# Minibinder mutations against a PemK-like protein from Veillonellaceae

Target sequence: MIGWYCIATFPYYDNQNNRNAFKRRPMLVIGQADTSDFVTLPISKVSYRENIDIEYDIAIQIADYPRMQSRSDSYVRTHKQTITHRADITRSVVNVKEEYSDLWLEILSKVEDFQRKLTNTGLE

Starting binder sequence: GESERERRKRMRLIRQLTFFLYYNESLLEGEEGRQLSEAQKANIREMIEQIRSKIRELEEEEAAAEAAA

Predicted structure:
Amino acid sequence: MIGWYCIATFPYYDNQNNRNAFKRRPMLVIGQADTSDFVTLPISKVSYRENIDIEYDIAIQIADYPRMQSRSDSYVRTHKQTITHRADITRSVVNVKEEYSDLWLEILSKVEDFQRKLTNTGLE
Amino acid sequence: GESERERRKRMRLIRQLTFFLYYNESLLEGEEGRQLSEAQKANIREMIEQIRSKIRELEEEEAAAEAAA
């Protein structure tokens, strides 16, 4: 699973419409914490006002990466890694490590830069 | 207050560093680890040690803050 662009799906109750619904969370799998959990980076649309990080957000333009099948231009947030349980992943879309290797290397370079920042200074 | 904010930042940093520890350990294992040069592995092991050292430092700060409360 390492290198895969995936979609995780989380159920929630939509109080506005009194119905069950699902929240879609695109992500990139960069590592594995154990047999059940992956280390992932979120991929999301970040509005102008929503703290785009010039150093660590990598733009994903739809036209440049058609096999990702993105619904909108988005950002890989290389400074926002988290843990995703494998059962929450409902779709594996494309292996970015294999199909978009230059992007993959850029993402890993930013991840590594952020690691060094955290070990030296901490969160800002 | 501000001390609660500082404590939340420290706990968030510990969590983020723990995720990076898992990430780096996963690089040394499996198929990826078999293709790394010895220099690449040494760099990863150095990063793991730096992360573990920083986590210990932060955990000591947390323990000191708990004792002072």

All structures here are computed rather than measured, and each change in binding reflects how a structure prediction rates that variant's interface.

## F20E/K54E

The calculation strongly disfavors F20E/K54E relative to the starting design, which remains the parent sequence. In the parent, Phe20 on binder helix 1 sits among target Gln81, Val111, Phe114, Gln115 and Leu118, while Lys54 on helix 3 rests against target Thr119. The variant has no reliable pose. Placing a carboxylate in the largely nonpolar site of Phe20 is probably costly, though this design cannot separate the two mutations.

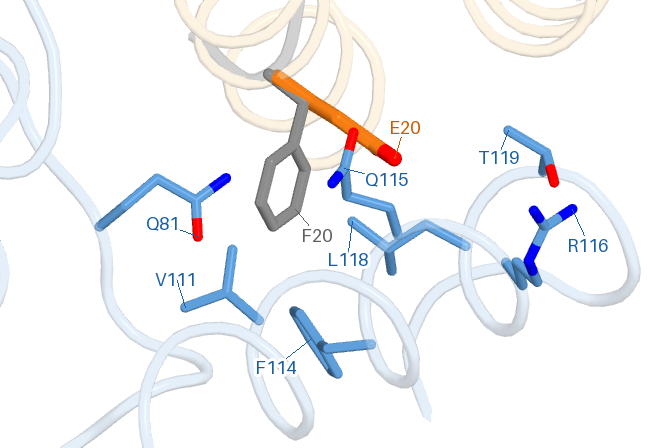
F20E laid onto the parent's pose near target Gln81, Val111, Phe114, Gln115 and Leu118, with the old side chain gray, the new one orange and target residues blue. The close-ups each come from a single predicted structure, whose polar contacts are dashed; a bond that most other predictions lack is treated as absent in the text.

## E6R

E6R is favored by the calculation and enters the parent sequence. Glu6, early in binder helix 1, has no lasting target contact, whereas arginine forms a salt bridge with the target's C-terminal Glu124. Binder Arg10 and Leu58 also settle against target Leu123, although binder Tyr23 loses contact with target Gln115. Reversing the charge plausibly helps draw the target's acidic tail against the binder.

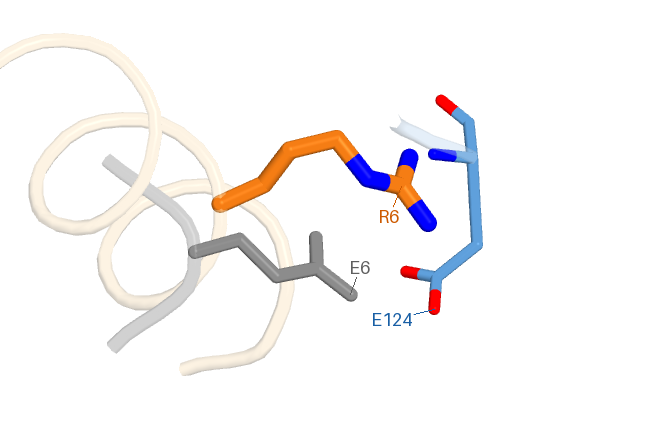
E6R shown with target Glu124.

## R5K

R5K leaves the prediction essentially unchanged, so the parent keeps Arg5. Neither side chain at this helix 1 position holds a steady contact with the target, and the positive charge is conserved.

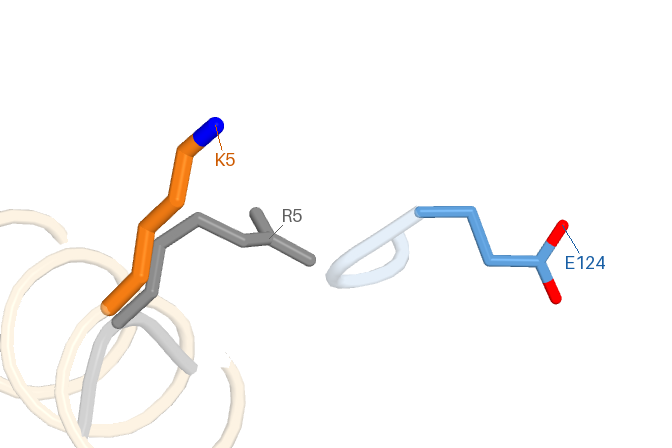
R5K shown with target Glu124.

## E31D

The calculation is indifferent to E31D, which is not carried forward. Position 31 on binder helix 2 makes no persistent target contact with either acid, so shortening it has little to disturb.

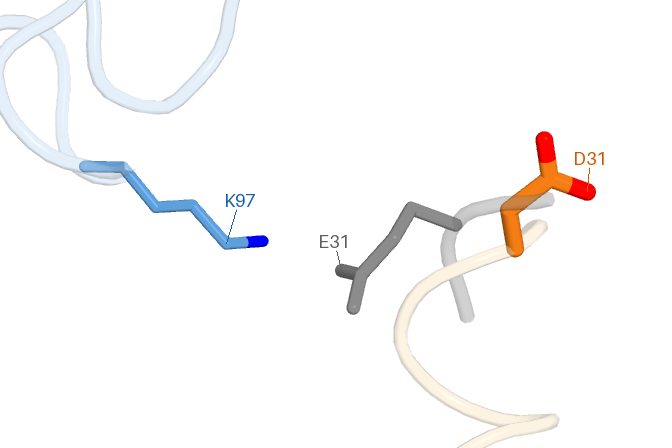
E31D shown with target Lys97.

## M47F

M47F is strongly favored, and the parent sequence now carries E6R/M47F. Met47 on binder helix 3 touches only target Gln115, while phenylalanine spans Gln115, Arg116 and Thr119 along the target helix. A broad, rigid ring probably covers the aliphatic parts of these polar side chains better than a flexible methionine does.

Binder helix 1 adjusts too. Leu13 trades target Thr121 for Gly122 and Leu123, and Phe19 gains a backbone hydrogen bond to target Gln81. Binder Lys9 and Leu17 loosen from target Leu123 and Leu118, respectively.

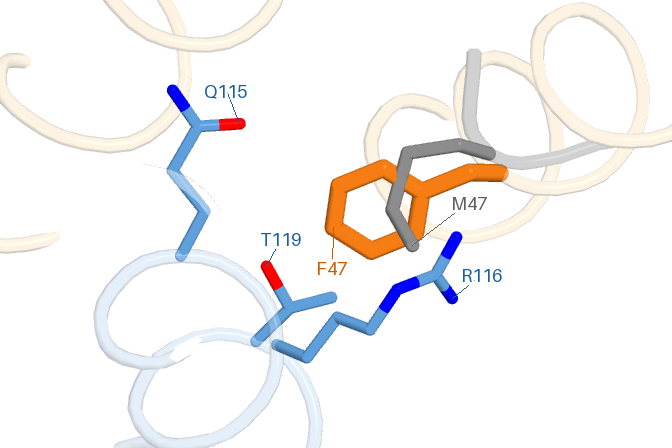
M47F shown with target Gln115, Arg116 and Thr119.

## E32D

E32D is neither favored nor disfavored, and Glu32 stays. In the parent, this helix 2 glutamate only grazes target Ile2 and Lys97. Aspartate makes a salt bridge with Lys97, but the pairing seems to add little, perhaps because water competes for charges at the edge of an interface.

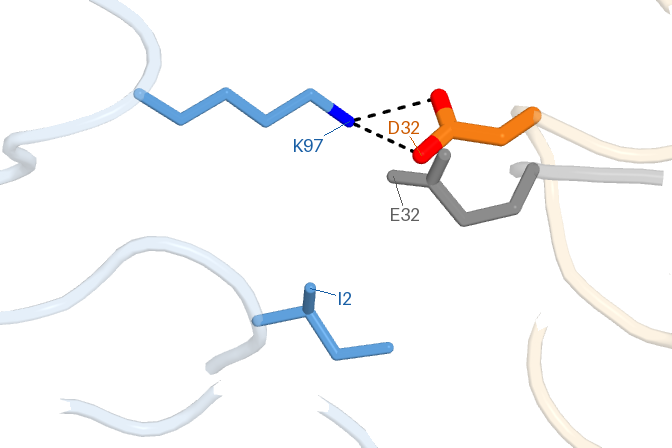
E32D shown with target Ile2 and Lys97.

## S26Y

S26Y comes out about level with the parent and is not kept. Ser26, at the end of binder helix 1, lies against target Gly31 and Gln32 and hydrogen bonds to the Gln32 backbone. Tyrosine gives up that bond but retains the packing and reaches target Ile2, while binder Gln16 gains a hydrogen bond to the backbone of target Gln81. The gains and the loss may roughly cancel.

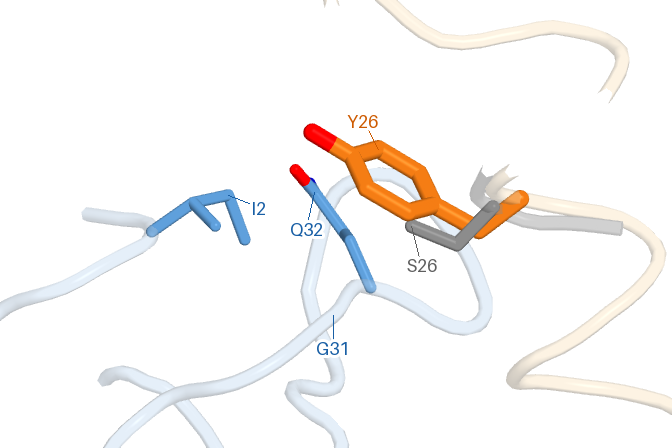
S26Y shown with target Ile2, Gly31 and Gln32.

## F20Y

F20Y is disfavored by the calculation, so the parent retains Phe20. Tyrosine still meets target Gln81, Gln115 and Leu118 but loses Phe114. Nearby, binder Tyr22 leaves target Ile83, and binder Tyr23 loses target Leu108 and its hydrogen bond to Glu112. New contacts from binder Gln16 to the target Gln81 backbone and from Tyr23 to target Val39 do not make up the difference. The added hydroxyl appears to be a poor fit for this nonpolar site.

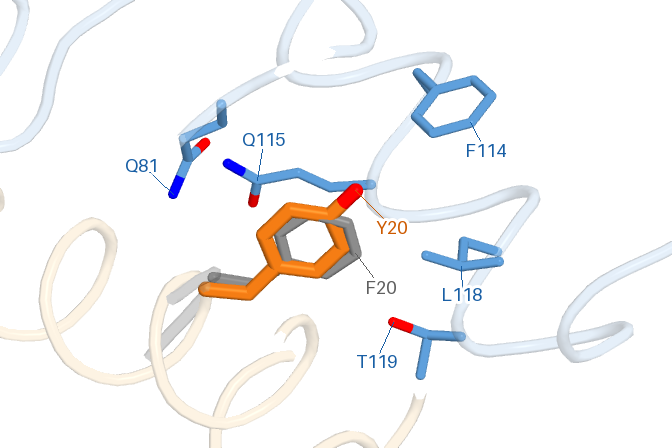
F20Y shown with target Gln81, Phe114, Gln115 and Leu118.

## F19W

F19W makes no appreciable difference to the calculation, and the parent is unchanged. Phe19 on binder helix 1 covers target Gln81, Thr82 and Ile83. Tryptophan keeps Thr82, Ile83 and the backbone hydrogen bond to Gln81, but no longer packs against Gln81, and binder Ser26 slips off target Gly31. The site seems to accept a larger ring without rewarding it.

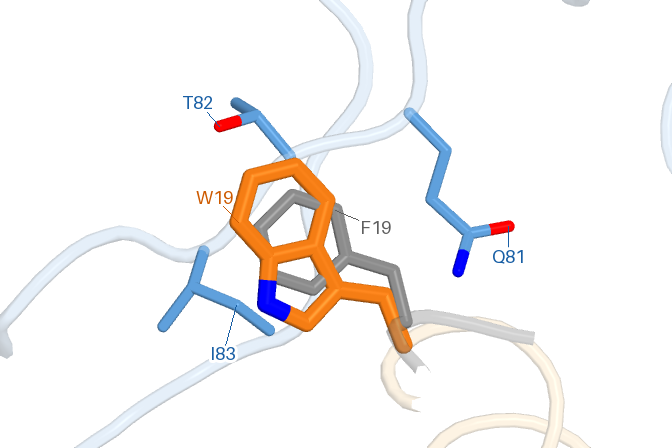
F19W shown with target Gln81, Thr82 and Ile83.

## Y23F

The calculation heavily disfavors Y23F, and Tyr23 is retained. This helix 1 tyrosine nestles among target Ile30, Leu108, Val111, Glu112 and Gln115, with a hydrogen bond to Glu112. With phenylalanine, the binder cannot be placed with confidence. Only the hydroxyl is removed, which suggests that its polarity or extra reach matters here, although the Glu112 bond is absent from the starting design and may not be the whole explanation.

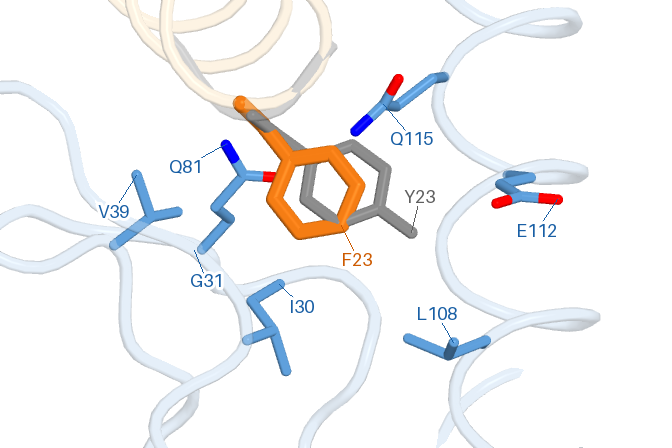
Y23F laid onto the parent's pose near target Ile30, Leu108, Glu112 and Gln115.

## R10K/Y23V

R10K/Y23V is also strongly disfavored and is dropped. Binder Arg10, on helix 1, only brushes target Leu123 in the parent, while Tyr23 fills the site between target Ile30 and the helix bearing Val111 and Glu112. No dependable pose emerges for the variant. Valine lacks both the ring and the hydroxyl, making it the likelier cause given the Y23F result, but R10K is not tested alone.

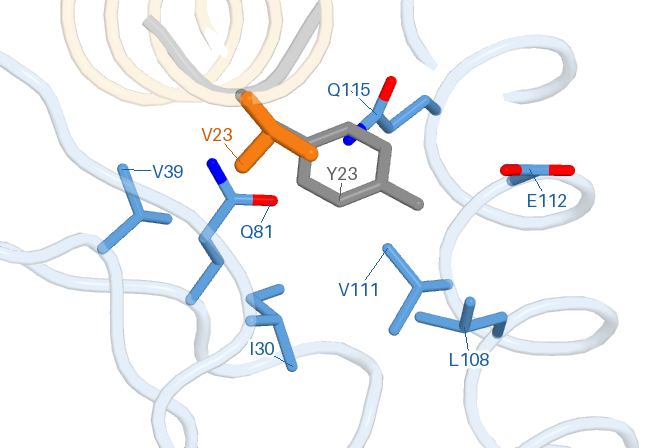
Y23V laid onto the parent's pose near target Ile30, Leu108, Val111, Glu112 and Gln115.

## R6L/K9Y

R6L/K9Y is disfavored, leaving the parent as it is. Binder Arg6 and Lys9 both make only glancing contact with target Leu123 in the current parent. Tyr9 packs against that leucine, but Leu6 finds no steady partner and binder Leu13 loses target Gly122 and Leu123. The tyrosine may compete with Leu13 for the tail, or removing positive charge near target Glu124 may hurt; the paired mutations leave this unresolved.

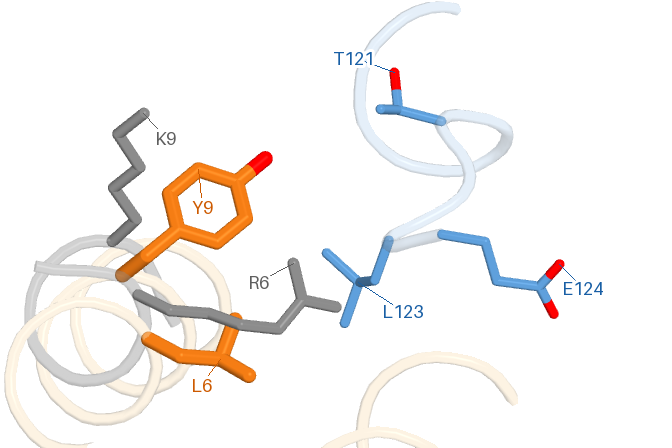
R6L/K9Y shown with target Thr121, Leu123 and Glu124.

## S26K

S26K is disfavored by a wide margin, and the parent keeps Ser26. The serine's packing on target Gly31 and Gln32 and its hydrogen bond to the Gln32 backbone give way to a model with no trustworthy pose. Since tyrosine is tolerated here, size alone is an unlikely cause. A positive charge may be poorly accommodated against this target strand.

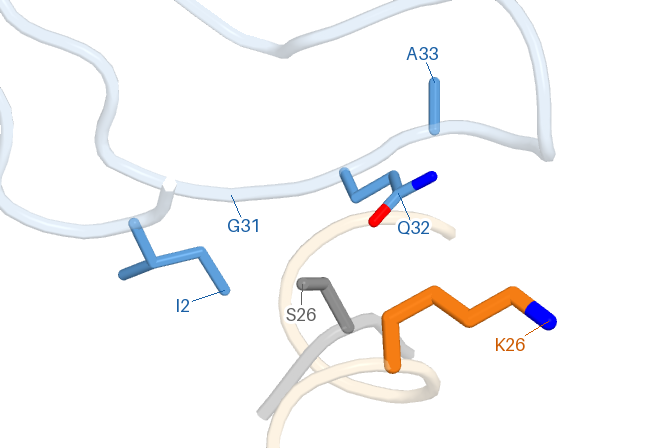
S26K shown with target Ile2, Gly31, Gln32 and Ala33.

## L13S

The calculation strongly disfavors L13S, so it is not adopted. Leu13 on binder helix 1 bridges target Leu118, Gly122 and Leu123, where the target helix runs into its tail. Serine touches only Leu123. A small polar side chain probably leaves this hydrophobic junction underfilled.

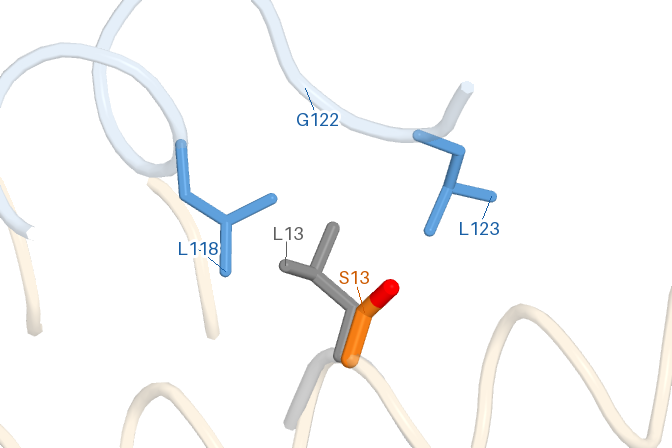
L13S shown with target Leu118, Gly122 and Leu123.

## Q16F

Q16F is sharply disfavored, and Gln16 remains in the parent. The glutamine, on binder helix 1, leans on target Leu118, but with phenylalanine the predicted placement becomes uncertain. A ring might seem a good partner for leucine, yet it may be too bulky or rigid for this spot. The contacts do not settle the cause.

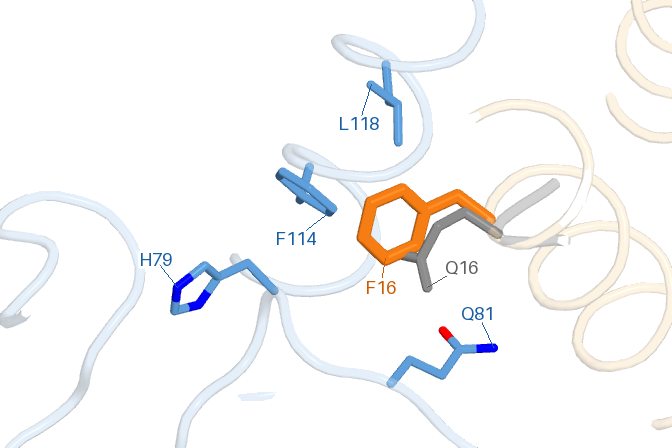
Q16F laid onto the parent's pose near target His79, Gln81, Phe114 and Leu118.

## F19I/N43R

F19I/N43R is favored by the calculation, making the parent sequence E6R/F19I/N43R/M47F. Binder Ile19 covers target Gln81, Thr82 and Ile83 as phenylalanine does, though without the backbone hydrogen bond to Gln81. On binder helix 3, Asn43 barely reaches target Arg116, whereas Arg43 forms a salt bridge with target Glu112, despite lying near the like charge of Arg116.

Binder Tyr23 gains target Val39 while giving up Leu108 and its hydrogen bond to Glu112, and binder Tyr22 loses target Ile83. The new salt bridge is a plausible source of the improvement, but neither mutation is isolated.

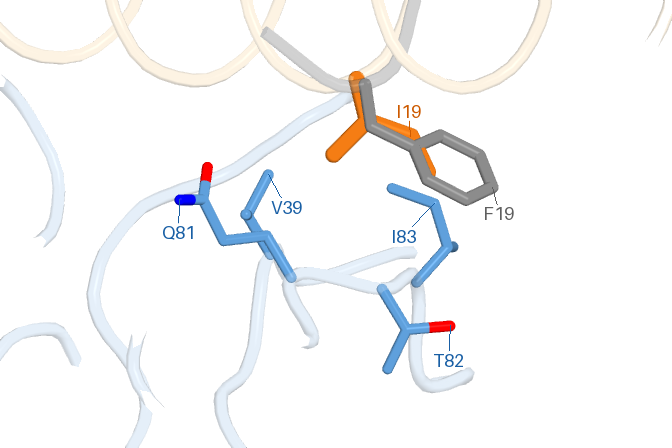
F19I shown with target Val39, Gln81, Thr82 and Ile83.

## F20Q

Against the new parent, F20Q is strongly disfavored and is not retained. Glutamine keeps target Gln115 and Leu118 but loses the ring's contacts with Gln81 and Phe114. The tail contacts also shift: binder Leu13 moves from target Gly122 and Leu123 to Thr121, binder Lys54 hydrogen bonds to the Thr121 backbone, and binder Leu17 meets target Leu118. These gains apparently cannot replace a nonpolar ring beside Phe114.

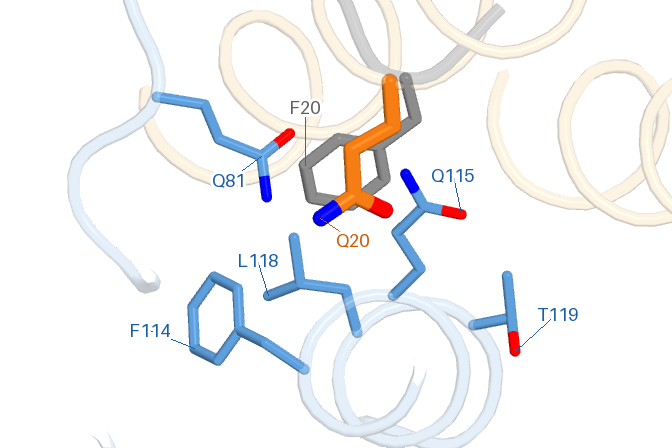
F20Q shown with target Gln81, Phe114, Gln115 and Leu118.

## Y23I

The calculation disfavors Y23I by a large margin, so Tyr23 stays. Isoleucine holds on to target Ile30 and Val39 and picks up Gln81, but no longer reaches Val111 or Gln115. Binder Tyr22 gains target Val39 and Ile83, while binder Ser26 and Leu58 lose target Gln32 and Leu123, respectively. Together with Y23F, this suggests that hydrophobicity alone is insufficient and that the site suits the full length and polar tip of tyrosine.

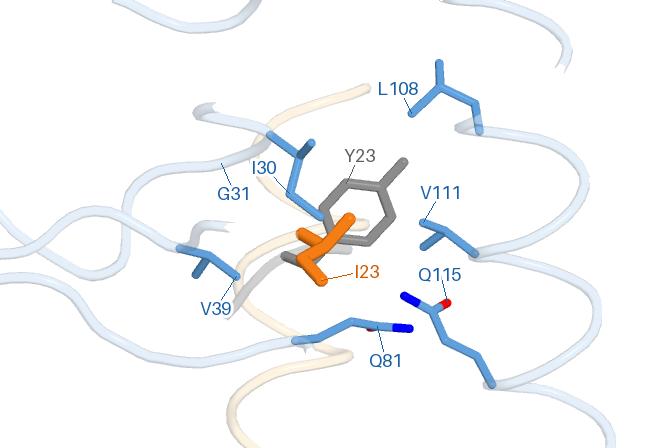
Y23I shown with target Ile30, Val39, Gln81, Val111 and Gln115.

## Q16V/F20N

Q16V/F20N is heavily disfavored, and the parent stands. Binder Val16 preserves the glutamine's contact with target Leu118. Binder Asn20 hydrogen bonds to target Gln81 and touches Gln115 but loses Phe114 and Leu118, while binder Leu17 shifts from target Thr119 to Leu118. Losing the ring probably dominates, in line with the other position 20 variants, although valine may contribute.

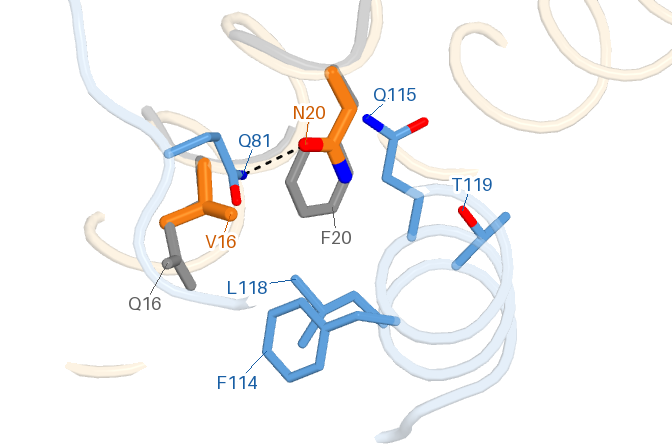
Q16V/F20N shown with target Gln81, Phe114, Gln115 and Leu118.

## Final design

The best design carries E6R/F19I/N43R/M47F. The calculation strongly favors it over the starting design and models its interface with confidence.

Final binder sequence: GESERRRRKRMRLIRQLTIFLYYNESLLEGEEGRQLSEAQKARIREFIEQIRSKIRELEEEEAAAEAAA

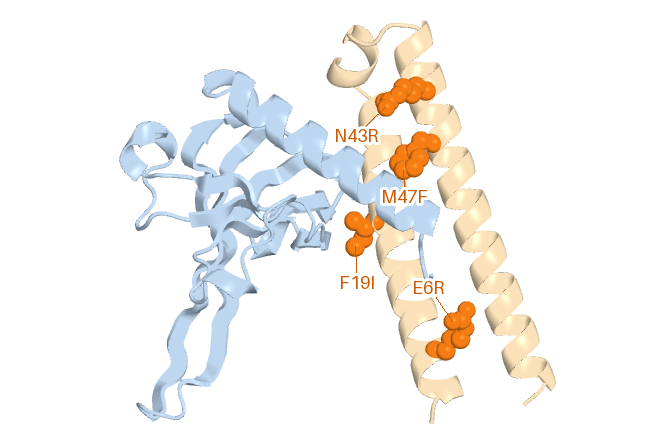
The final complex, with the target pale blue, the binder pale orange and side chains that differ from the start as orange spheres.

## What the predictions favor

Binder helix 1 carries most of the modelled interface. The predictions favor phenylalanine at 20 against target Phe114 and Leu118, tyrosine at 23 between target Ile30 and Val111, and leucine at 13 against target Leu118, Gly122 and Leu123. On helix 3, they favor phenylalanine at 47 across target Gln115, Arg116 and Thr119.

Around this core, arginine is preferred to glutamate at binder position 6, near the acidic tail, although its salt bridge does not persist in later models. Arg43, paired with target Glu112, is favored in combination with Ile19. Binder position 19 accepts varied hydrophobic side chains, 26 accepts serine or tyrosine, and conservative swaps at 5, 31 and 32 matter little.

The changes to avoid in the binder are polar or charged groups at 20, a small polar residue at 13, replacement of Tyr23 even by phenylalanine, phenylalanine at 16 and lysine at 26.